# Recognizing a helical face of a DUF2508 protein with a nanobody

A helical surface that mixes aromatic, aliphatic and charged side chains poses a problem of balance. A partner has to cover the nonpolar groups, yet each polar group covered along with them loses water and needs something in return. The site in this study, on a DUF2508 domain-containing protein from Eubacteriales, was such a surface, and the binder was a nanobody (VHH).

Target sequence: MEISLNKALNNVVKTSEAKALASERVILLKEIEKVKGELQKAYKNFDYVNDSLMVDYYTYQIKAYETMFEFLIKKAKTMGINEL

Starting nanobody: EVQVVESGGGLVQPGGSLRLSCAASGFSDPFSSYAVAWYRQAPGNQHERVAIITTLLLTFYRDSVKGRFTISRDNAKNTGYLQMNSLKSEDTAVYYCATAKDPVGLLREELAYWGQGTQVTVSS

Co-folded model of the target and the binder:
Amino acid sequence: MEISLNKALNNVVKTSEAKALASERVILLKEIEKVKGELQKAYKNFDYVNDSLMVDYYTYQIKAYETMFEFLIKKAKTMGINEL
Amino acid sequence: EVQVVESGGGLVQPGGSLRLSCAASGFSDPFSSYAVAWYRQAPGNQHERVAIITTLLLTFYRDSVKGRFTISRDNAKNTGYLQMNSLKSEDTAVYYCATAKDPVGLLREELAYWGQGTQVTVSS
Repeated sequence: MEISLNKALNNVVKTSEAKALASERVILLKEIEKVKGELQKAYKNFDYVNDSLMVDYYTYQIKAYETMFEFLIKKAKTMGINEL
Repeated sequence: EVQVVESGGGLVQPGGSLRLSCAASGFSDPFSSYAVAWYRQAPGNQHERVAIITTLLLTFYRDSVKGRFTISRDNAKNTGYLQMNSLKSEDTAVYYCATAKDPVGLLREELAYWGQGTQVTVSS
């Protein structure tokens, strides 16, 4: 009876841990797609900018998001996500 | 000496395809640490950025070529590529490869290494 109860508790813990990991992976993938979207907007907006201060603004924005993208990709690799 | 050399241009009919190559050499750092962009300039126009591929292989395209052009790279061969499909007369231009260590260099031409250009002509 105690062995059966311990097995049931272990299964609940494993299921809860699997749900937490799956949720964390989904959140991370959504953040990556958001950063890619922001980069697409910044590169597109740069094509229409003629003011030197706005050129600098978008340049810094792109560098910031590319740094964030690299951080998120490295985090994804530590979680075993390699297909992206 | 840093060199960037484009090739693969030519004359094609509308709807045709061309693949441009961008051969890079003489960099002190690995080619994989450089982002690659393709620019084009038609006579009488300002140059425009067509596509970028980053060091992390993220790609971005000008709206007018999205779905028709594909930028890629082979870091082992120090080469970037632009596959151009479904070509239109409006794609007629000299195409330039640009390389830089960061996006600032690709967005500001004075901070990038440029090739001499390859002519693409789309006409019936």

All structures and binding outcomes described here came from computational prediction, and none was measured. Residues are numbered sequentially along each chain, without an antibody numbering scheme.

At the start, the nanobody's CDR2 laid I52, L56, L58 and F60 across a patch that included target L39, Y43 and F69. In CDR3, P103, V104 and L107 covered target Y43, F46, T59 and I62, while R108 paired with target D56. Framework residues R49 and R62 formed salt bridges with target D47, and D63 with target K44. Each round applied swaps to the best design so far, called the reference.

## Round 1: F60M/L107Y

Predicted affinity fell with F60M/L107Y. Methionine at binder position 60 still met target Q40 and Y43 but lost the phenylalanine's contact with L39, while tyrosine at 107 lay against target Y43 and F46, as leucine had. Binder L58 picked up target L39, and binder D102 gained a salt bridge to target K63, but these gains did not compensate. Either the loss of a flat ring at 60 or the added bulk at 107 could have been responsible.

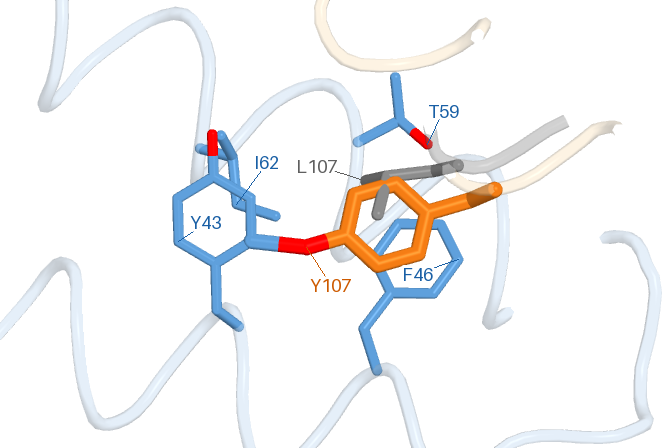
The L107Y swap beside target Y43, F46, T59 and I62, with the old side chain in gray, the new one in orange and target residues in blue. Throughout, dashed lines are the polar contacts of just the one model drawn; some don't hold up in repeat predictions, and the text doesn't count them.

## Round 2: L56K/P103I

The L56K/P103I pair was expected to reduce affinity. In the reference, binder L56 rested on target F69 and E70, and P103 on target I62. The variant could not be placed reliably on the target, so no contacts were available to show whether the new charge or the branched side chain was at fault.

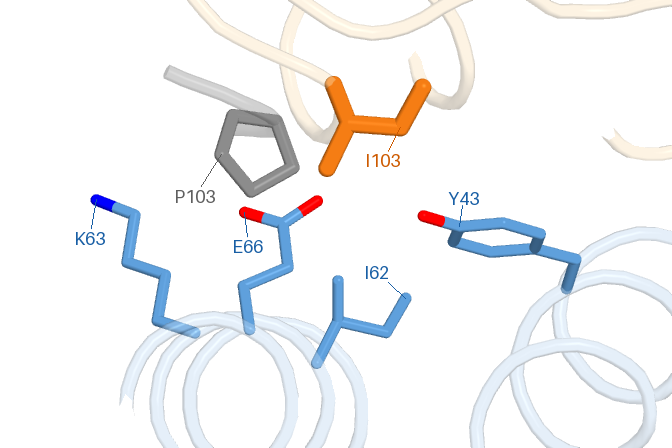
The P103I swap near target Y43, I62, K63 and E66.

## Round 3: P103K/R108N

P103K/R108N lowered predicted affinity, and the starting design remained the reference. The binding geometry was again uncertain. Neutral asparagine could not have preserved the salt bridge from binder R108 to target D56, and lysine put a long, charged chain where proline had touched target I62, but neither explanation was tested alone.

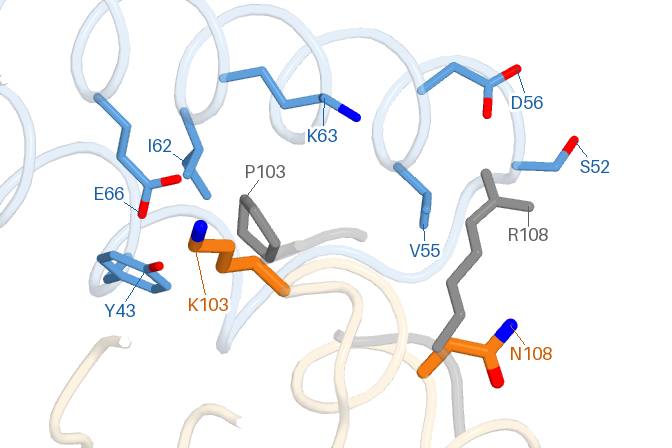
The P103K and R108N swaps, with target residues including Y43, D56, I62 and E66.

## Round 4: L56N/P103S

With L56N/P103S, predicted affinity rose, and this variant became the reference. Binder N56 stayed against target F69 but no longer covered E70. Serine at 103 exchanged the proline's nonpolar contact with target I62 for hydrogen bonds to target Y43 and E66. Nearby, binder L107 took over the contact with I62 and D102 paired with target K63, although R49 lost its hydrogen bond to the backbone of target Y43.

A small hydroxyl group can both donate and accept hydrogen bonds, which plausibly suited a position between a phenol and a carboxylate. This round alone could not divide the credit between the swaps.

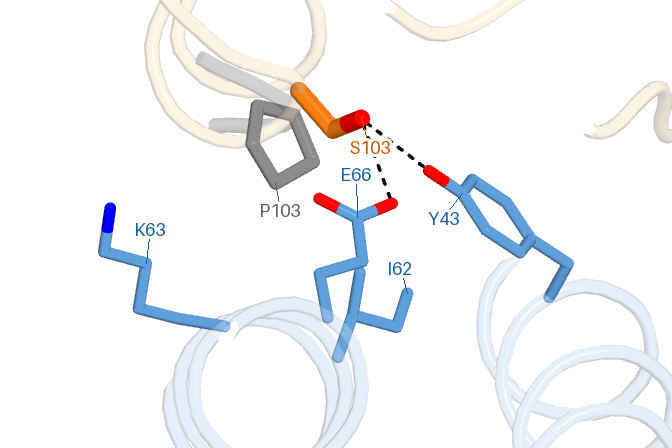
The P103S swap among target Y43, I62, K63 and E66.

## Round 5: E109Q

The single swap E109Q was expected to enhance affinity and was carried forward. Neither glutamate nor glutamine at this CDR3 position made a lasting contact with the target, so the contacts did not explain the gain. Removing a negative charge may have eased the approach to a site bearing several acids, or it may have altered the loop's preferred shape.

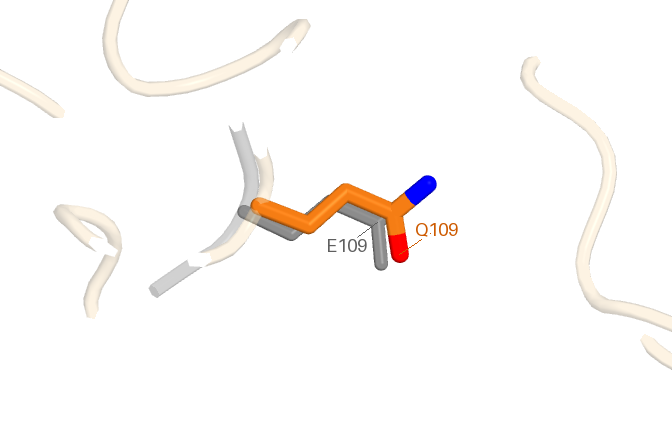
The E109Q swap, with no target residue near enough to be drawn.

## Round 6: L58F/F60R

Predicted affinity fell steeply with the CDR2 swaps L58F/F60R. Leucine at 58 had spanned target K36 and F69, whereas phenylalanine left F69 and lay along K36, L39, Q40 and Y43. Arginine at 60 gave up target L39, hydrogen-bonded to Q40, leaned on Y43 and K44, and paired with D47.

Meanwhile, framework R62 lost its own salt bridge to target D47, and D63 lost its links to target K44 and Y48. The new polar interactions therefore seemed to come at the expense of existing ones, with an aromatic ring at 60 sacrificed as well.

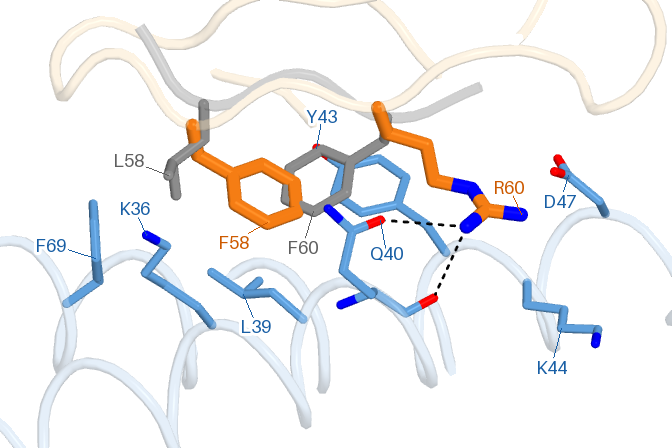
The L58F and F60R swaps, with target K36, L39, Q40, Y43, K44, D47 and F69.

## Round 7: L58F/S103D

L58F/S103D was expected to reduce affinity greatly. This time binder F58 kept target K36 and F69 and added L39. Aspartate at 103 lost the serine's hydrogen bonds to target Y43 and E66 and brought its negative charge close to that of E66. Repulsion between the carboxylates was a likely cause, though a cost from the larger ring at 58 could not be excluded.

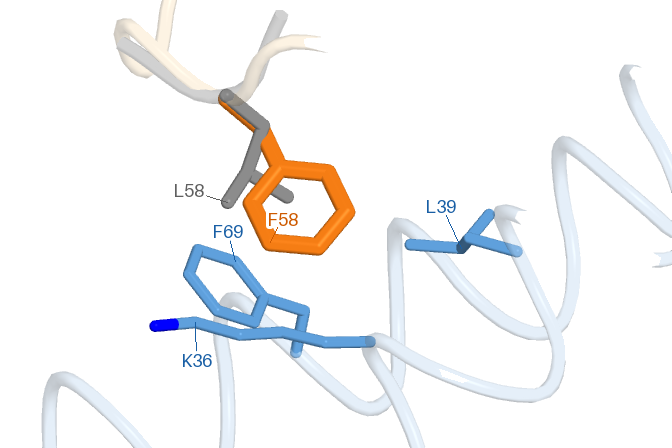
The L58F swap beside target K36, L39 and F69.

## Round 8: L58R/F60W

A large fall in predicted affinity followed L58R/F60W. No dependable model of the complex emerged. Judging from the reference, arginine at 58 would have placed a positive charge near target K36, and tryptophan at 60 would have needed more room against target L39, Q40 and Y43. Both explanations remained conjectures.

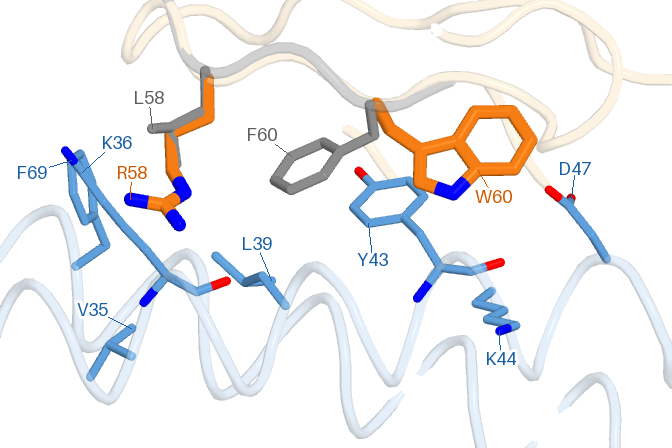
The L58R/F60W variant laid onto the reference's pose, with target residues including K36, L39, Y43 and F69.

## Round 9: D102N/L107V

Combining D102N/L107V in CDR3 sent predicted affinity sharply down. Asparagine at 102 resembled aspartate in shape but lacked its charge, and the salt bridge to target K63 disappeared. Valine at 107 still reached target Y43, F46 and I62, though a shorter side chain may have filled the space less well. Binder R108 gained a hydrogen bond to target T59, while D63 lost its bond to target Y48. The missing ion pair offered the simplest explanation, but its effect was not isolated.

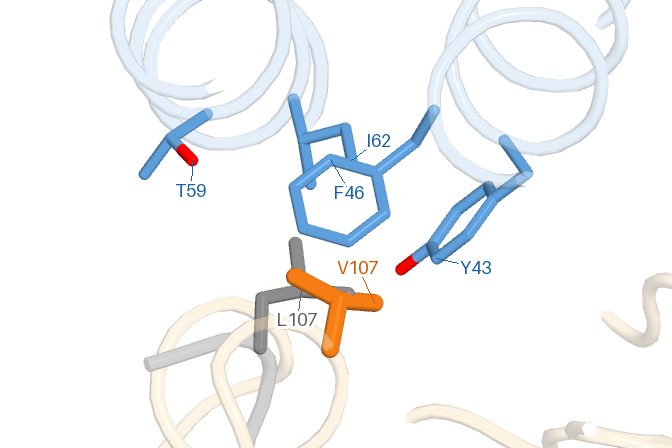
The L107V swap against target Y43, F46, T59 and I62.

## Round 10: L58E/L107F

For L58E/L107F, the expected reduction in affinity was large. The nanobody's position on the target was too uncertain for contacts to be read. Glutamate at 58 might in principle have paired with target K36, but it would have been a poor substitute for leucine against F69. Phenylalanine at 107 may have crowded the space bounded by target Y43, F46 and I62.

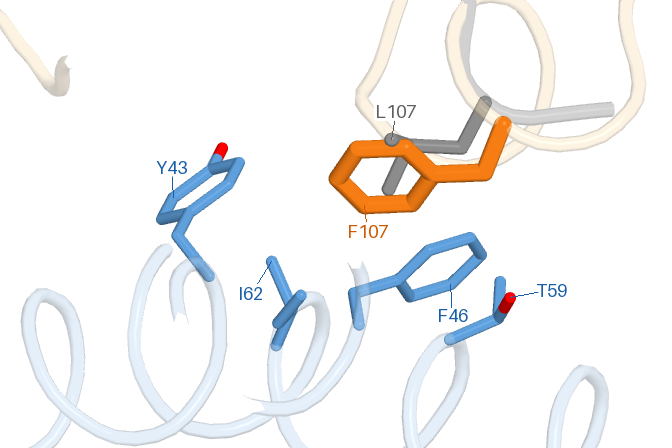
The L107F swap near target Y43, F46, T59 and I62.

## Round 11: S103P/E110R

S103P/E110R caused predicted affinity to fall far below that of the reference. The restored proline touched target I62, K63 and E66 but had no hydroxyl with which to bond to Y43 and E66. Binder position 110 made no persistent target contact as either glutamate or arginine, leaving the effect of that charge reversal unclear.

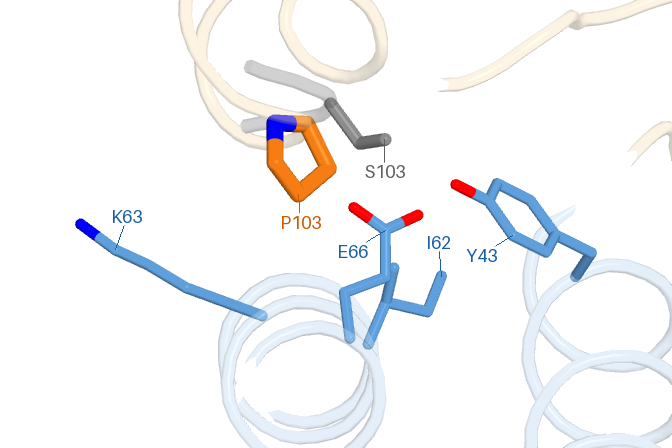
The S103P swap in the S103P/E110R variant, with target Y43, I62, K63 and E66.

## Round 12: S103P

On its own, S103P was also expected to reduce affinity strongly. Proline sat against target I62 and K63, and the serine's hydrogen bonds were gone. Binder R49 regained its bond to the backbone of target Y43, but D63 lost target Y48 and V104 lost target K63. This round isolated position 103 and showed that serine mattered in this background, probably through its hydroxyl and perhaps also through a backbone less constrained than proline's.

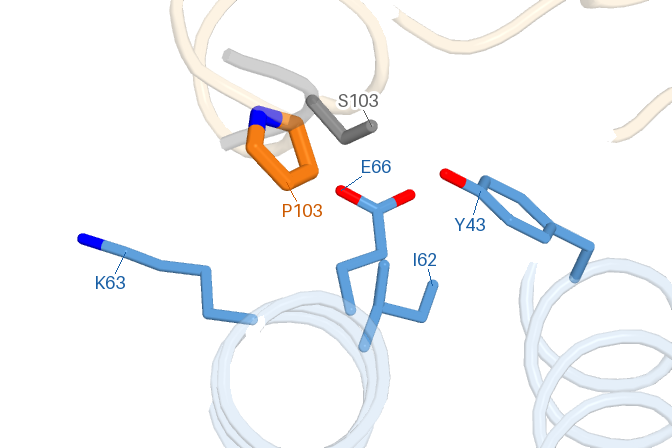
The lone S103P swap, with target Y43, I62, K63 and E66.

## Round 13: G105A/L111G

Predicted affinity rose with G105A/L111G, and both swaps joined L56N, P103S and E109Q in the reference. Neither CDR3 position held a steady contact with the target before or after, and the only interface change was that binder R49 no longer rested on target Y43. The contacts thus left the gain unexplained. Alanine restricts a backbone and glycine frees it, so the pair may have helped the loop adopt its bound shape.

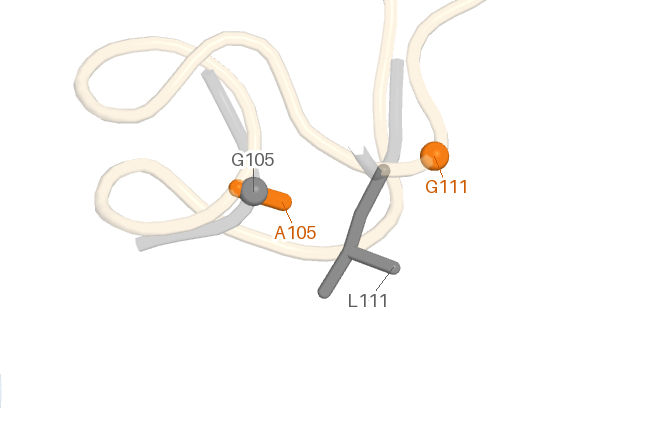
The G105A and L111G swaps, with no target residue close enough to appear.

## Round 14: L58I/R108N

The swaps L58I/R108N brought a steep drop in predicted affinity. Isoleucine, which branches closer to the backbone than leucine, kept target F69 but lost K36. Asparagine at 108 only grazed target F46 and T59, whereas arginine had lain against T59 and formed a salt bridge with D56. Contacts were lost in both CDR2 and CDR3, and either loss could have dominated.

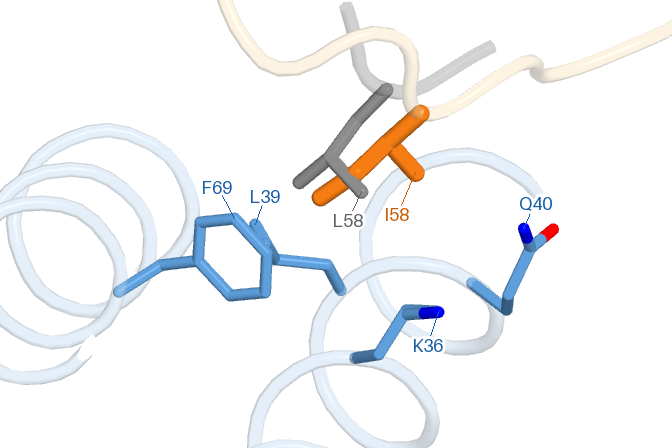
The L58I swap beside target K36, L39, Q40 and F69.

## Round 15: T54R

T54R, in CDR2, was expected to reduce affinity substantially. Threonine had made only glancing contact with target Y43 and E66. Arginine pressed against E66 and formed a salt bridge with it, while binder S103 lost its hydrogen bond to target Y43. The long side chain apparently disturbed a polar arrangement that was already well satisfied, at a cost the new ion pair did not repay.

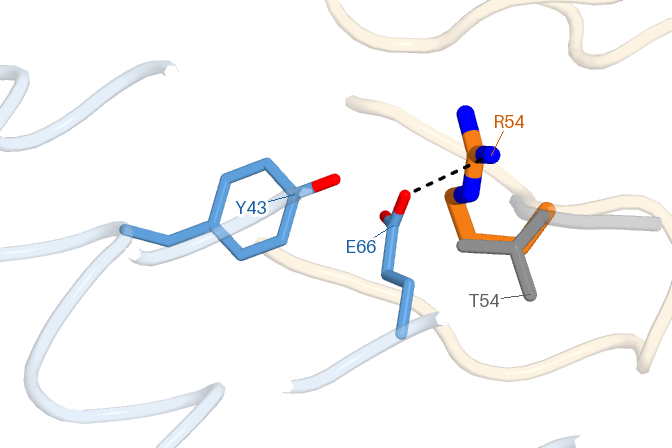
The T54R swap next to target Y43 and E66.

## Round 16: S103H/L107I

With S103H/L107I, predicted affinity fell by a wide margin. Histidine at 103 kept a hydrogen bond to target E66 but made none to Y43, and neighbouring binder D102 lost its salt bridge to target K63. Isoleucine at 107 retained the leucine's partners, target Y43, F46 and I62. The pattern suggested that an imidazole ring was too large for serine's role, although the altered branching at 107 may have contributed.

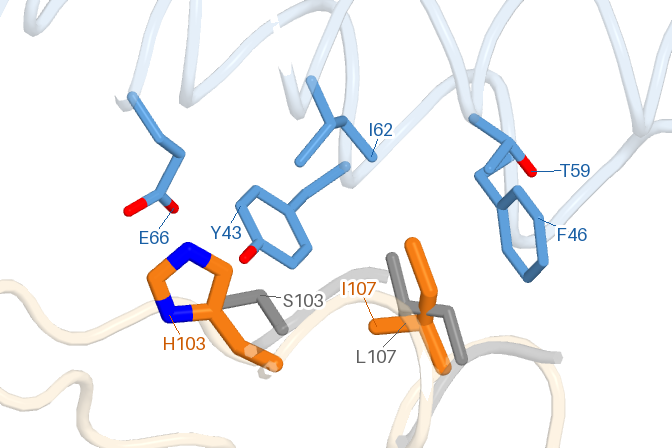
The S103H and L107I swaps, with target Y43, F46, T59, I62 and E66.

## The resulting design: L56N/P103S/G105A/E109Q/L111G

The best design overall was the reference established in round 13. Its predicted affinity was far above that of the starting nanobody, and its interface was modelled with confidence.

Final nanobody: EVQVVESGGGLVQPGGSLRLSCAASGFSDPFSSYAVAWYRQAPGNQHERVAIITTNLLTFYRDSVKGRFTISRDNAKNTGYLQMNSLKSEDTAVYYCATAKDSVALLRQEGAYWGQGTQVTVSS

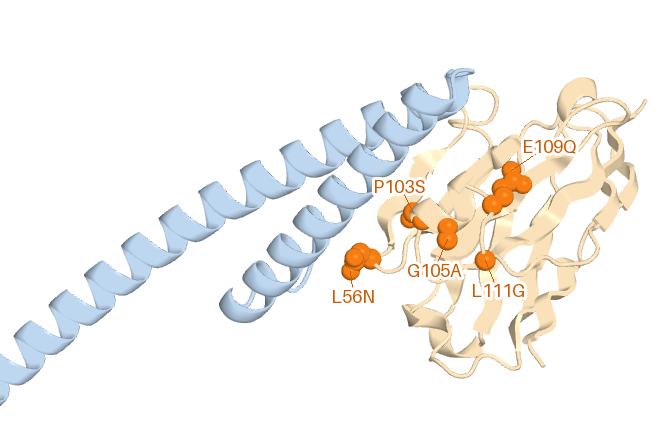
The whole final complex, with the target in pale blue, the binder in pale orange and side chains that differ from the start as orange spheres.

## What this target wants from a binder

The predictions favored nonpolar cover around target Y43, supplied by binder I52, F60 and L107 and extended by L58 across target K36 and F69. Leucine at 58 and 107 and phenylalanine at 60 were never improved upon, although their replacements were always tested alongside another swap. The clearest preference was for serine at 103, small and able to hydrogen-bond to both target Y43 and E66. Complementary charges surrounded this core, with binder D102 facing target K63, R108 facing D56 and R49 facing D47. Asparagine was accommodated at 56, and CDR3 benefited from changes without direct contacts, namely Q109 and the combination of A105 with G111.

The predictions disfavored proline at 103 and arginine at 54, each tested alone. They also ran against variants that put charge or bulk at 103, charged 58 or 60, or neutralized 102 or 108. An added salt bridge was no assurance of higher predicted affinity when established interactions were lost along the way.